The surface this nanobody covered on its target, a RelE/ParE family toxin from a type II toxin-antitoxin system of Pseudomonadota, was mostly helical. Leucines, a valine and a tyrosine from a neighbouring strand formed a hydrophobic patch, bordered by glutamate, glutamine and lysine side chains.

Target sequence: MSVFKTKLFHDWQKKEDIPDKSLCSAIDEMSRGLIDANLGGGLVKKRIARPGAGKSSGFRTLLATNKNDKWFFVYGFAKNDRDNIENQEIQALKKLAAVLLGMDVIAINKLLADKELKEICKYEK

Starting nanobody: QVQLVESGGGLVQAGGSLRLSCAASGSISILYEMGWYRQAPGKQRELVAAIFSLLVTNYADSVKGRFTLSRDNAKNTVYLQMNSLKPEDTAVYYCNVRKARSYWGQGTQVTVSS

Backbone model:
């Protein structure tokens, strides 16, 4: 199972101080079917809780996935910053999901080398 | 509604450089594809460079290594740095944003003299 995040997601994640451990826990939950919304086209939505103060609305993340061996974190936002994502943004993310999920290993490795993707939650044999 | 304002075109000698800017306004998102197309007289409009969903920049083969597309997400602006310009780069350059459909700027002329 391979888990990636885009540079945009990484920059947002660092700004919001979200640890990779929280992302990897979300992947474990989603691999067991705990997805907050299936938006079609390989795009899924997953909530990540804020640690601490009780009634946190938390973060919303969007992922491209085949729900098997490939998971890409592509976008995220805090509920305090916006309530939801617009339909046209969902359509743009579905196009991105189709590209990412259609890539072979050579294409993925190029994006890793260019630092447009970063691999996380690496599984040791 | 999306509005696009291009700038930076002009006349330059072969081997020179120009930098094009395209500022987008209106109902815009950093998730939308932005880029540049060009059209020479009597030819079809062709892709020059586009940044696809924050991830992949596609360049036409004829400009690879000479042109660089970059994006300032805070300003919703894309830039095309054009180096080592050739007379065959002479064209009207159009900014493009793809939302539900393509939105186009009015174009900026680039003329490269030999």
């Amino acid at each position: 199972m391979s888990v990636f995040k885009t540079k945009l997601f990484h920059d947002w994640q660092k700004k919001e101080d979200i640890p990779d451990k929280s992302l990897c826990s979300a992947i474990d939950e989603m691999s067991r079917g705990l997805i907050d919304a299936n938006l079609g086209g390989g795009l899924v939505k997953k909530r990540i809780a804020r640690p601490g103060a009780g009634k946190s609305s938390g973060f919303r993340t969007l992922l491209a996935t085949n729900k098997n061996d490939k998971w890409f974190f592509v976008y995220g936002f805090a509920k305090n910053d916006r309530d939801n994502i617009e339909n046209q943004e969902i359509q743009a993310l579905k196009k991105l999901a189709a590209v990412l999920l259609g890539m072979d290993v050579i294409a993925i490795n190029k994006l890793l080398a260019d630092k447009e993707l970063k691999e996380i939650c690496k599984y040791e044999k | 509604q999306v509005q696009l304002v291009e700038s930076g075109g002009g006349l330059v000698q072969a081997g020179g450089s120009l930098r094009l800017s395209c500022a987008a306004s209106g109902s815009i998102s950093i998730l939308y594809e932005m880029g540049w197309y060009r059209q020479a007289p009597g030819k079809q409009r062709e892709l020059v460079a586009a940044i696809f969903s924050l991830l992949v920049t596609n360049y036409a083969d004829s400009v690879k290594g000479r042109f660089t597309l970059s994006r300032d997400n805070a300003k919703n602006t894309v830039y095309l740095q054009m180096n080592s310009l050739k007379p065959e780069d002479t064209a009207v350059y159009y900014c493009n944003v793809r939302k539900a459909r393509s939105y186009w700027g009015q174009g900026t002329q680039v003329t490269v003299s030999s």

Residues are numbered sequentially along each chain, not by an antibody scheme. All structures, and the effect of every mutation, were inferred from computational predictions rather than measured.

In the starting design, CDR1 placed Leu31 against the target's Tyr75, Glu89 and Leu93, flanked by Ser29, Ile30 and Tyr32. CDR2 spread across the target's Leu8, Leu96, Val99 and Leu100, while CDR3 reached the polar border. Each variant was built on the best design so far, called the reference, and compared with it.

Mutating Phe52 to Leu, Ser53 to Ala and Leu55 to Gly was predicted to make the nanobody a far weaker binder. All three original residues had touched the target's Leu96, and Leu55 had also reached Thr6, Leu100 and Glu116. The variant could not be placed reliably on the target. Removing the side chain at 55 was a plausible cause, though it was not tested alone.

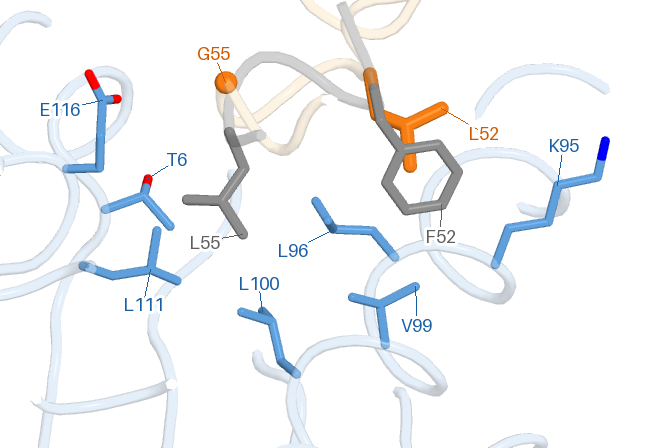
Binder mutations Leu55 to Gly and Phe52 to Leu, with old side chains gray, new ones orange, and target residues including Lys95, Leu96 and Leu100 blue. Here and below, any dashes link polar atoms that lie close in one sampled model; only those that persist from model to model count as bonds in the text.

In the variant with Leu31 to Phe and Leu55 to Lys, the modelled interaction was greatly weakened. Both leucines had lain on largely nonpolar surface, and no dependable pose remained. The ring may have been too bulky, the charge poorly tolerated, or both.

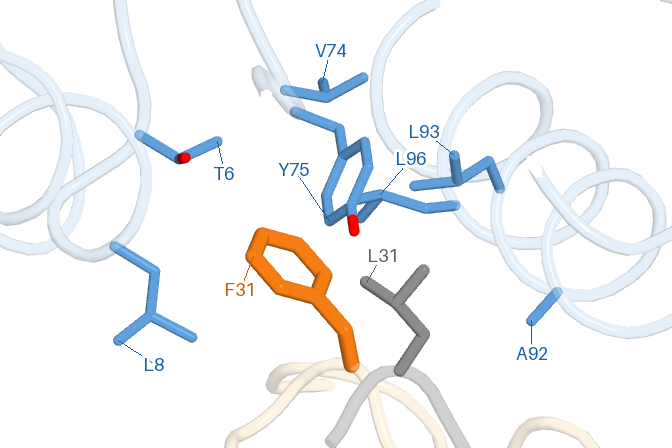
Leu31 to Phe, with target Tyr75, Ala92 and Leu93.

With Tyr32 to Ser, Ser53 to Met and Leu54 to Gly, the interface was expected to become weaker. Met53 gained packing against the target's Leu8 and Tyr75, but Ser32 gave up the tyrosine's contacts with Gln88 and Glu89, and Gly54 no longer reached Leu8. One larger side chain apparently could not make up for two smaller ones.

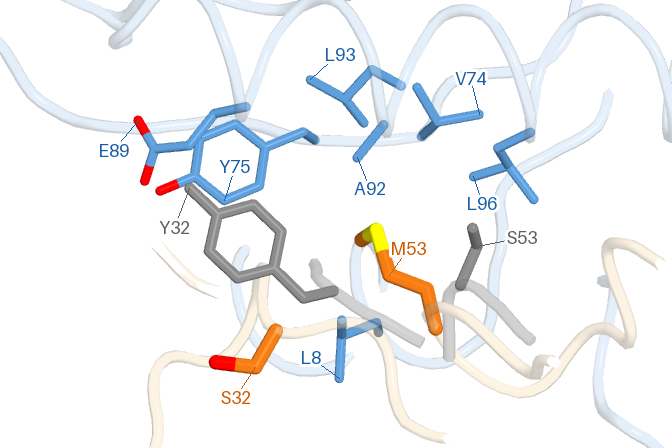
Ser53 to Met and Tyr32 to Ser, with target Leu8, Tyr75, Glu89 and Leu96.

Thr57 to Ile, placed in the reference, left predicted binding about where it was. Neither side chain kept a steady contact with the target, so the added hydrophobic surface probably had nothing to bury itself against. The starting design remained the reference.

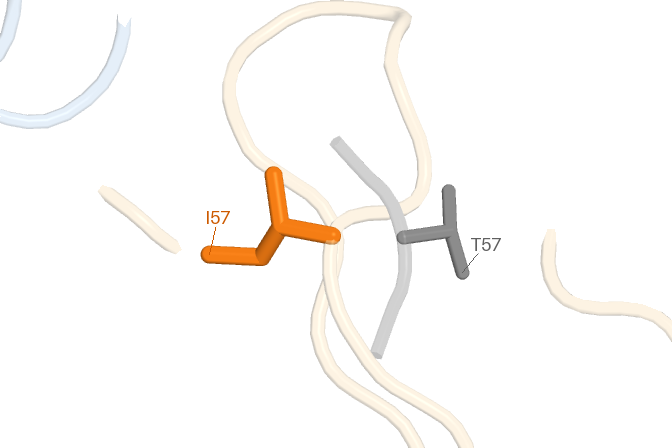
Thr57 to Ile, with the old binder laid onto the new pose and no target residue near enough to draw.

The Leu54 to Tyr variant was compared with the reference, and its predicted binding was judged better. Leucine had touched only the target's Leu8. Tyrosine kept that contact, added packing against Thr6 and Leu96, and hydrogen-bonded to Thr6 and the backbone of Val74. A long aromatic side chain with a polar tip seemed to suit this mixed surface, although the binder's Leu55 lost contact with the target's Leu100. This variant became the reference.

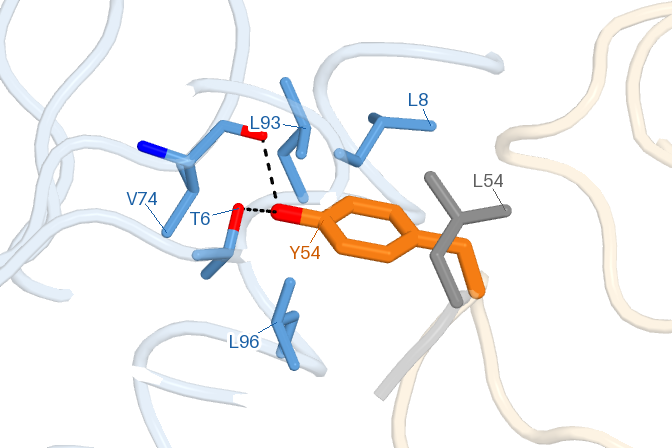
Leu54 to Tyr, with target Thr6, Leu8, Val74 and Leu96.

Under Leu31 to Glu, computed binding was severely impaired, and no credible pose was found. In the leucine's place, a carboxylate would have had to shed water beside the target's Tyr75 and Leu93 while facing the like charge of Glu89, which likely explained the loss.

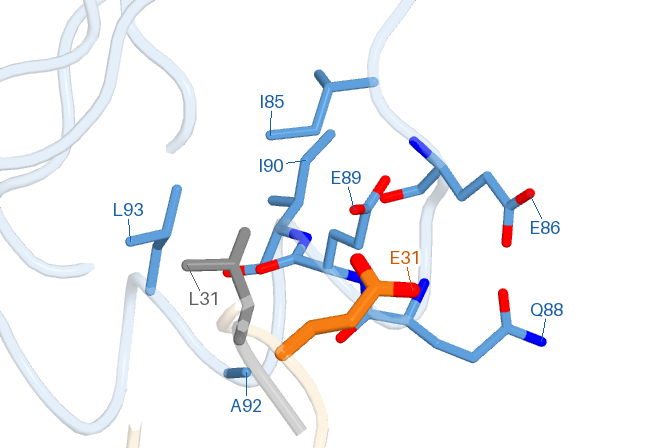
Leu31 to Glu laid onto the earlier pose, with target Glu89, Ala92 and Leu93.

Combining Ser53 to Pro, Tyr54 to Asn and Leu55 to Phe was predicted to render the binder far less able to hold the target. Its position on the target became uncertain. Asparagine was probably too short to reproduce the tyrosine's packing and hydrogen bonds, while proline could have distorted the loop and phenylalanine crowded the target's Leu96.

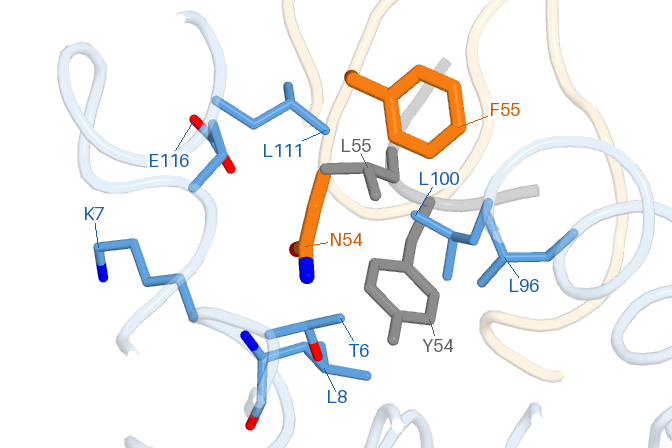
Tyr54 to Asn and Leu55 to Phe laid onto the earlier pose, with target Thr6, Leu8, Leu96 and Glu116.

In the variant carrying Leu31 to Tyr, Leu55 to Ser and Ala100 to Ser, the predicted interaction was much weaker. The pose shifted, and Tyr31 left the target's Tyr75 and Glu89 for Leu8, Leu96 and the Val74 backbone. Hydrogen bonds from binder Ser29 to target Glu89 and from binder Tyr54 to target Thr6 disappeared. Ser55 made no lasting contact, and position 100 only grazed the target's Gln88, as before. The new contacts seemingly came at the expense of a better arrangement.

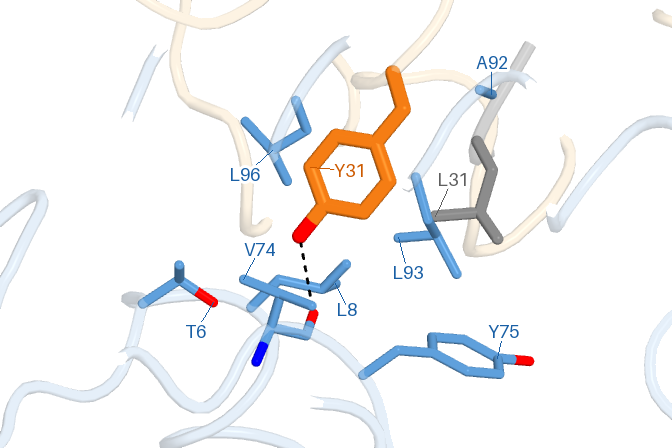
Leu31 to Tyr, with target Leu8, Val74, Leu93 and Leu96.

Phe52 to Leu, Tyr54 back to Leu and Thr57 to Ile, introduced together, shifted predicted binding favorably. Position 54 lost its hydrogen bonds, but Leu52 lay against the target's Lys95 and Leu96, and Ile57 took over the phenylalanine's contact with Val99. The binder's Glu33 formed a salt bridge with target Lys95, and its Leu55 moved from target Leu96 to Leu111. Only Leu52 distinguished this sequence from the earlier, neutral Thr57 to Ile variant, suggesting that the smaller residue let its neighbours settle onto the helix. This design became the reference.

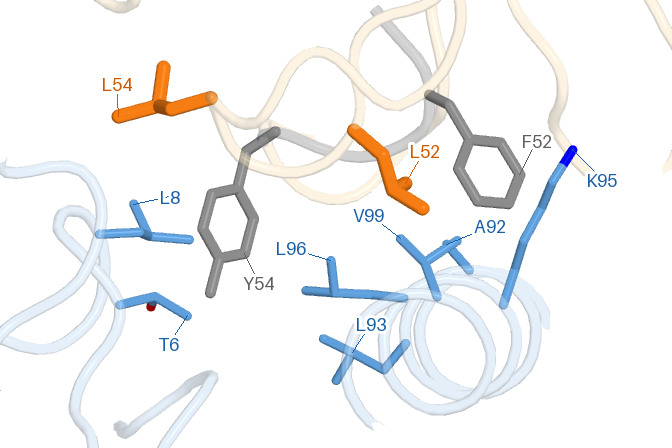
Tyr54 to Leu and Phe52 to Leu, with target Leu8, Lys95, Leu96 and Val99.

When the variant with Leu55 to Ile and Ala100 to Ser was set against the reference, its computed binding was judged better. Ile55 touched the target's Leu111 just as leucine had, and Ser100 made less contact with Gln88 than alanine, so the contacts did not explain the gain. Both mutations were carried forward.

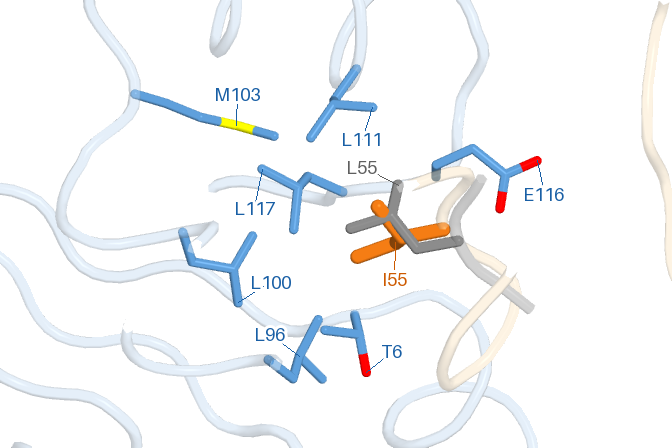
Leu55 to Ile, with target Leu96, Leu100 and Leu111.

With Ile30 to Phe and Leu31 to Tyr, predicted binding was sharply impaired. Ile30 had rested on the target's Leu8, and Leu31 on Tyr75, Glu89 and Leu93. No reliable pose emerged, perhaps because two adjacent rings could not fit where the aliphatic side chains had.

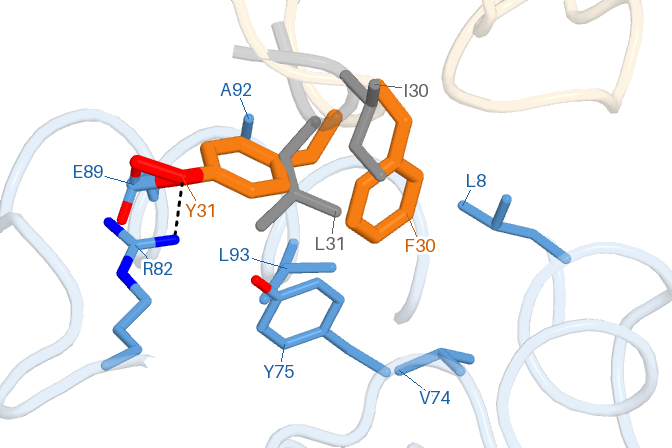
Leu31 to Tyr and Ile30 to Phe, with target Leu8, Tyr75, Glu89 and Leu93.

Ser53 to Ala, Ile55 to Val and Ile57 to Val were together expected to make the binder much weaker. Val55 touched the target's Leu96 instead of Leu111, Val57 stayed on Val99, and position 53 remained marginal. Shorter side chains may have filled the hydrophobic patch less completely, though the contact changes were modest for so large a loss. The binder's Arg98 no longer lay near the like-charged target Lys95, but this did not rescue the variant.

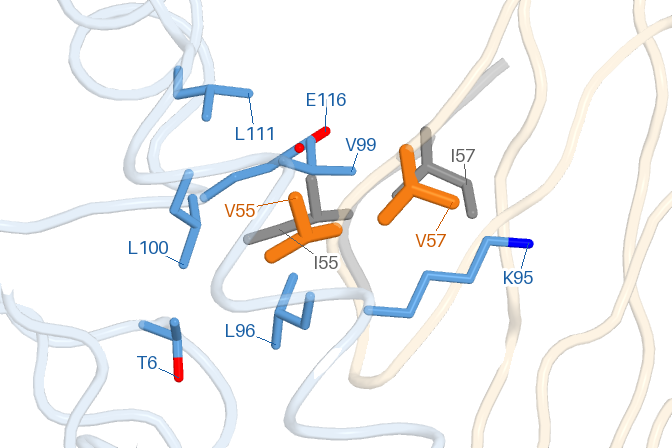
Ile55 to Val and Ile57 to Val, with target Leu96, Val99 and Leu111.

In the variant with Leu31 to Phe, Ser53 to Arg and Lys99 to Leu, the computed interaction was greatly weakened. There was no trustworthy pose to inspect. Besides the ring at 31, possible causes included a large charged residue beside the target's Leu8, Leu93 and Leu96, which serine had only brushed, and removal of the lysine that had lain against Gln88.

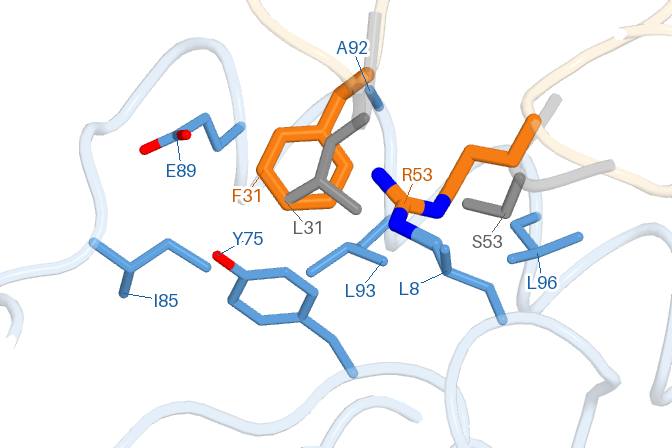
Leu31 to Phe and Ser53 to Arg, with target Leu8, Tyr75, Leu93 and Leu96.

Under Leu31 to Ile, the modelled interface became far weaker. Isoleucine still touched the target's Tyr75, Glu89 and Leu93, and the only contact lost was between binder Lys99 and target Gln88. That hardly accounted for the size of the effect, but branching closer to the backbone may have spoiled a close fit.

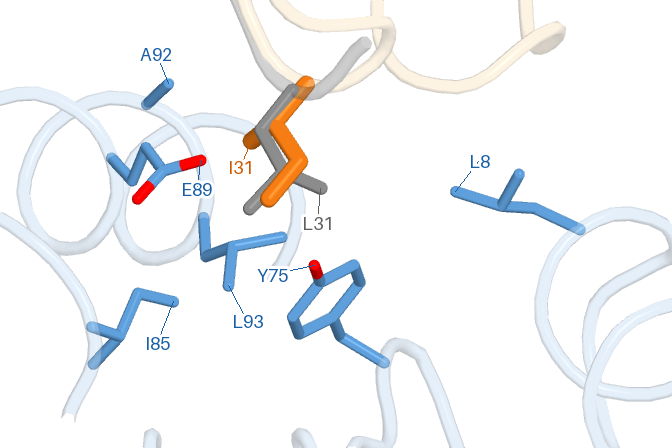
Leu31 to Ile, with target Tyr75, Glu89 and Leu93.

Ile57 to Pro, placed in the reference, caused a large unfavorable shift in predicted binding. The contact with the target's Val99 vanished and nothing replaced it. Proline also lacks a backbone amide hydrogen and may have strained the end of CDR2.

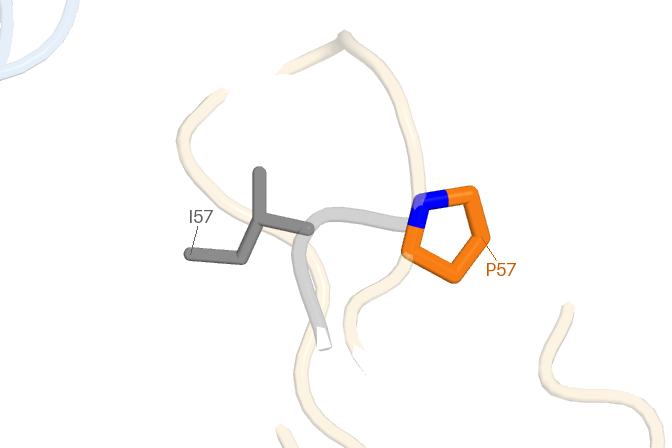
Ile57 to Pro, with the old binder laid onto the new pose and no target residue near enough to draw.

The variant with Tyr32 to Arg, Leu54 to Asn and Ile57 to Thr was judged far worse than the reference in predicted binding. Arg32 made a salt bridge with the target's Glu86 and a hydrogen bond to Gln88, and Asn54 hydrogen-bonded to Glu116. However, binder position 54 left the target's Lys7 and Leu8, position 57 left Val99, and position 52 left Lys95 and Leu96. The polar bonds, even with new packing by the binder's Ile55 and Val56, apparently did not repay those losses.

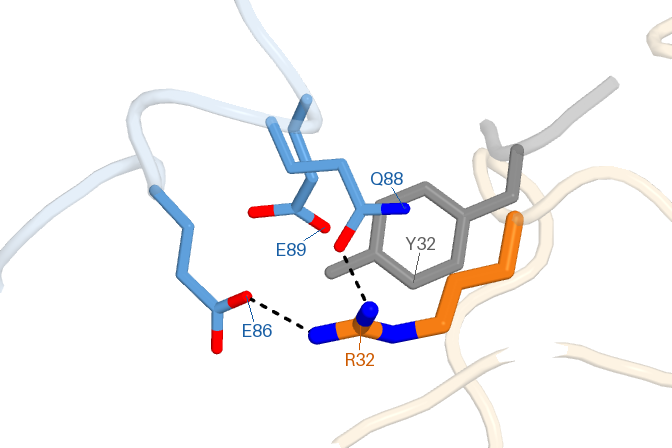
Tyr32 to Arg, with target Glu86, Gln88 and Glu89.

The best design overall differed from the start by Phe52 to Leu, Leu55 to Ile, Thr57 to Ile and Ala100 to Ser. It was predicted to bind far better than the starting nanobody, and its interface was modelled with confidence.

Final nanobody: QVQLVESGGGLVQAGGSLRLSCAASGSISILYEMGWYRQAPGKQRELVAAILSLIVINYADSVKGRFTLSRDNAKNTVYLQMNSLKPEDTAVYYCNVRKSRSYWGQGTQVTVSS

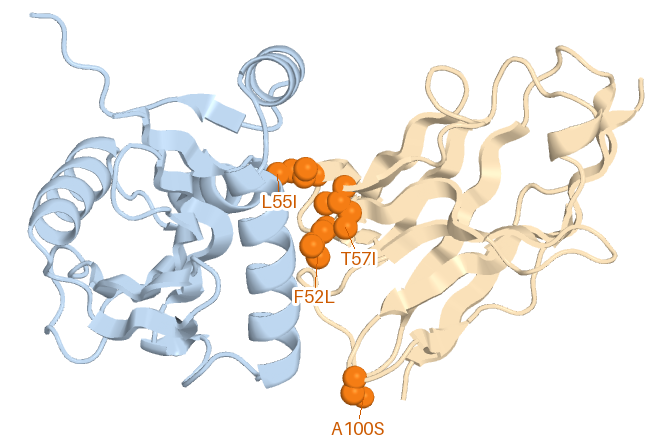
The whole final complex, with the target pale blue, the binder pale orange and side chains that differ from the start as orange spheres.

Against this target, the predictions favored closely fitted aliphatic side chains in the binder: Leu31 on the target's Tyr75 and Leu93, Leu52 on Ala92, Lys95 and Leu96, Ile55 on Leu111, and Ile57 on Val99. Binder Ile30 and Leu54 covered target Leu8. Tyrosine outperformed leucine at 54 alongside Phe52, but was never tried with Leu52. Around this core, the best design kept hydrogen bonds from Ser29 and Tyr32 to the target's Glu89 and Glu86, respectively, and a salt bridge from Glu33 to the target's Lys95.

The predictions disfavored every variant that replaced the binder's Leu31, even with isoleucine, as well as proline at 57. With less certainty, because those mutations came in groups, they also argued against shortening position 55, making it charged or aromatic, replacing Tyr32, or trading hydrophobic packing for polar contacts.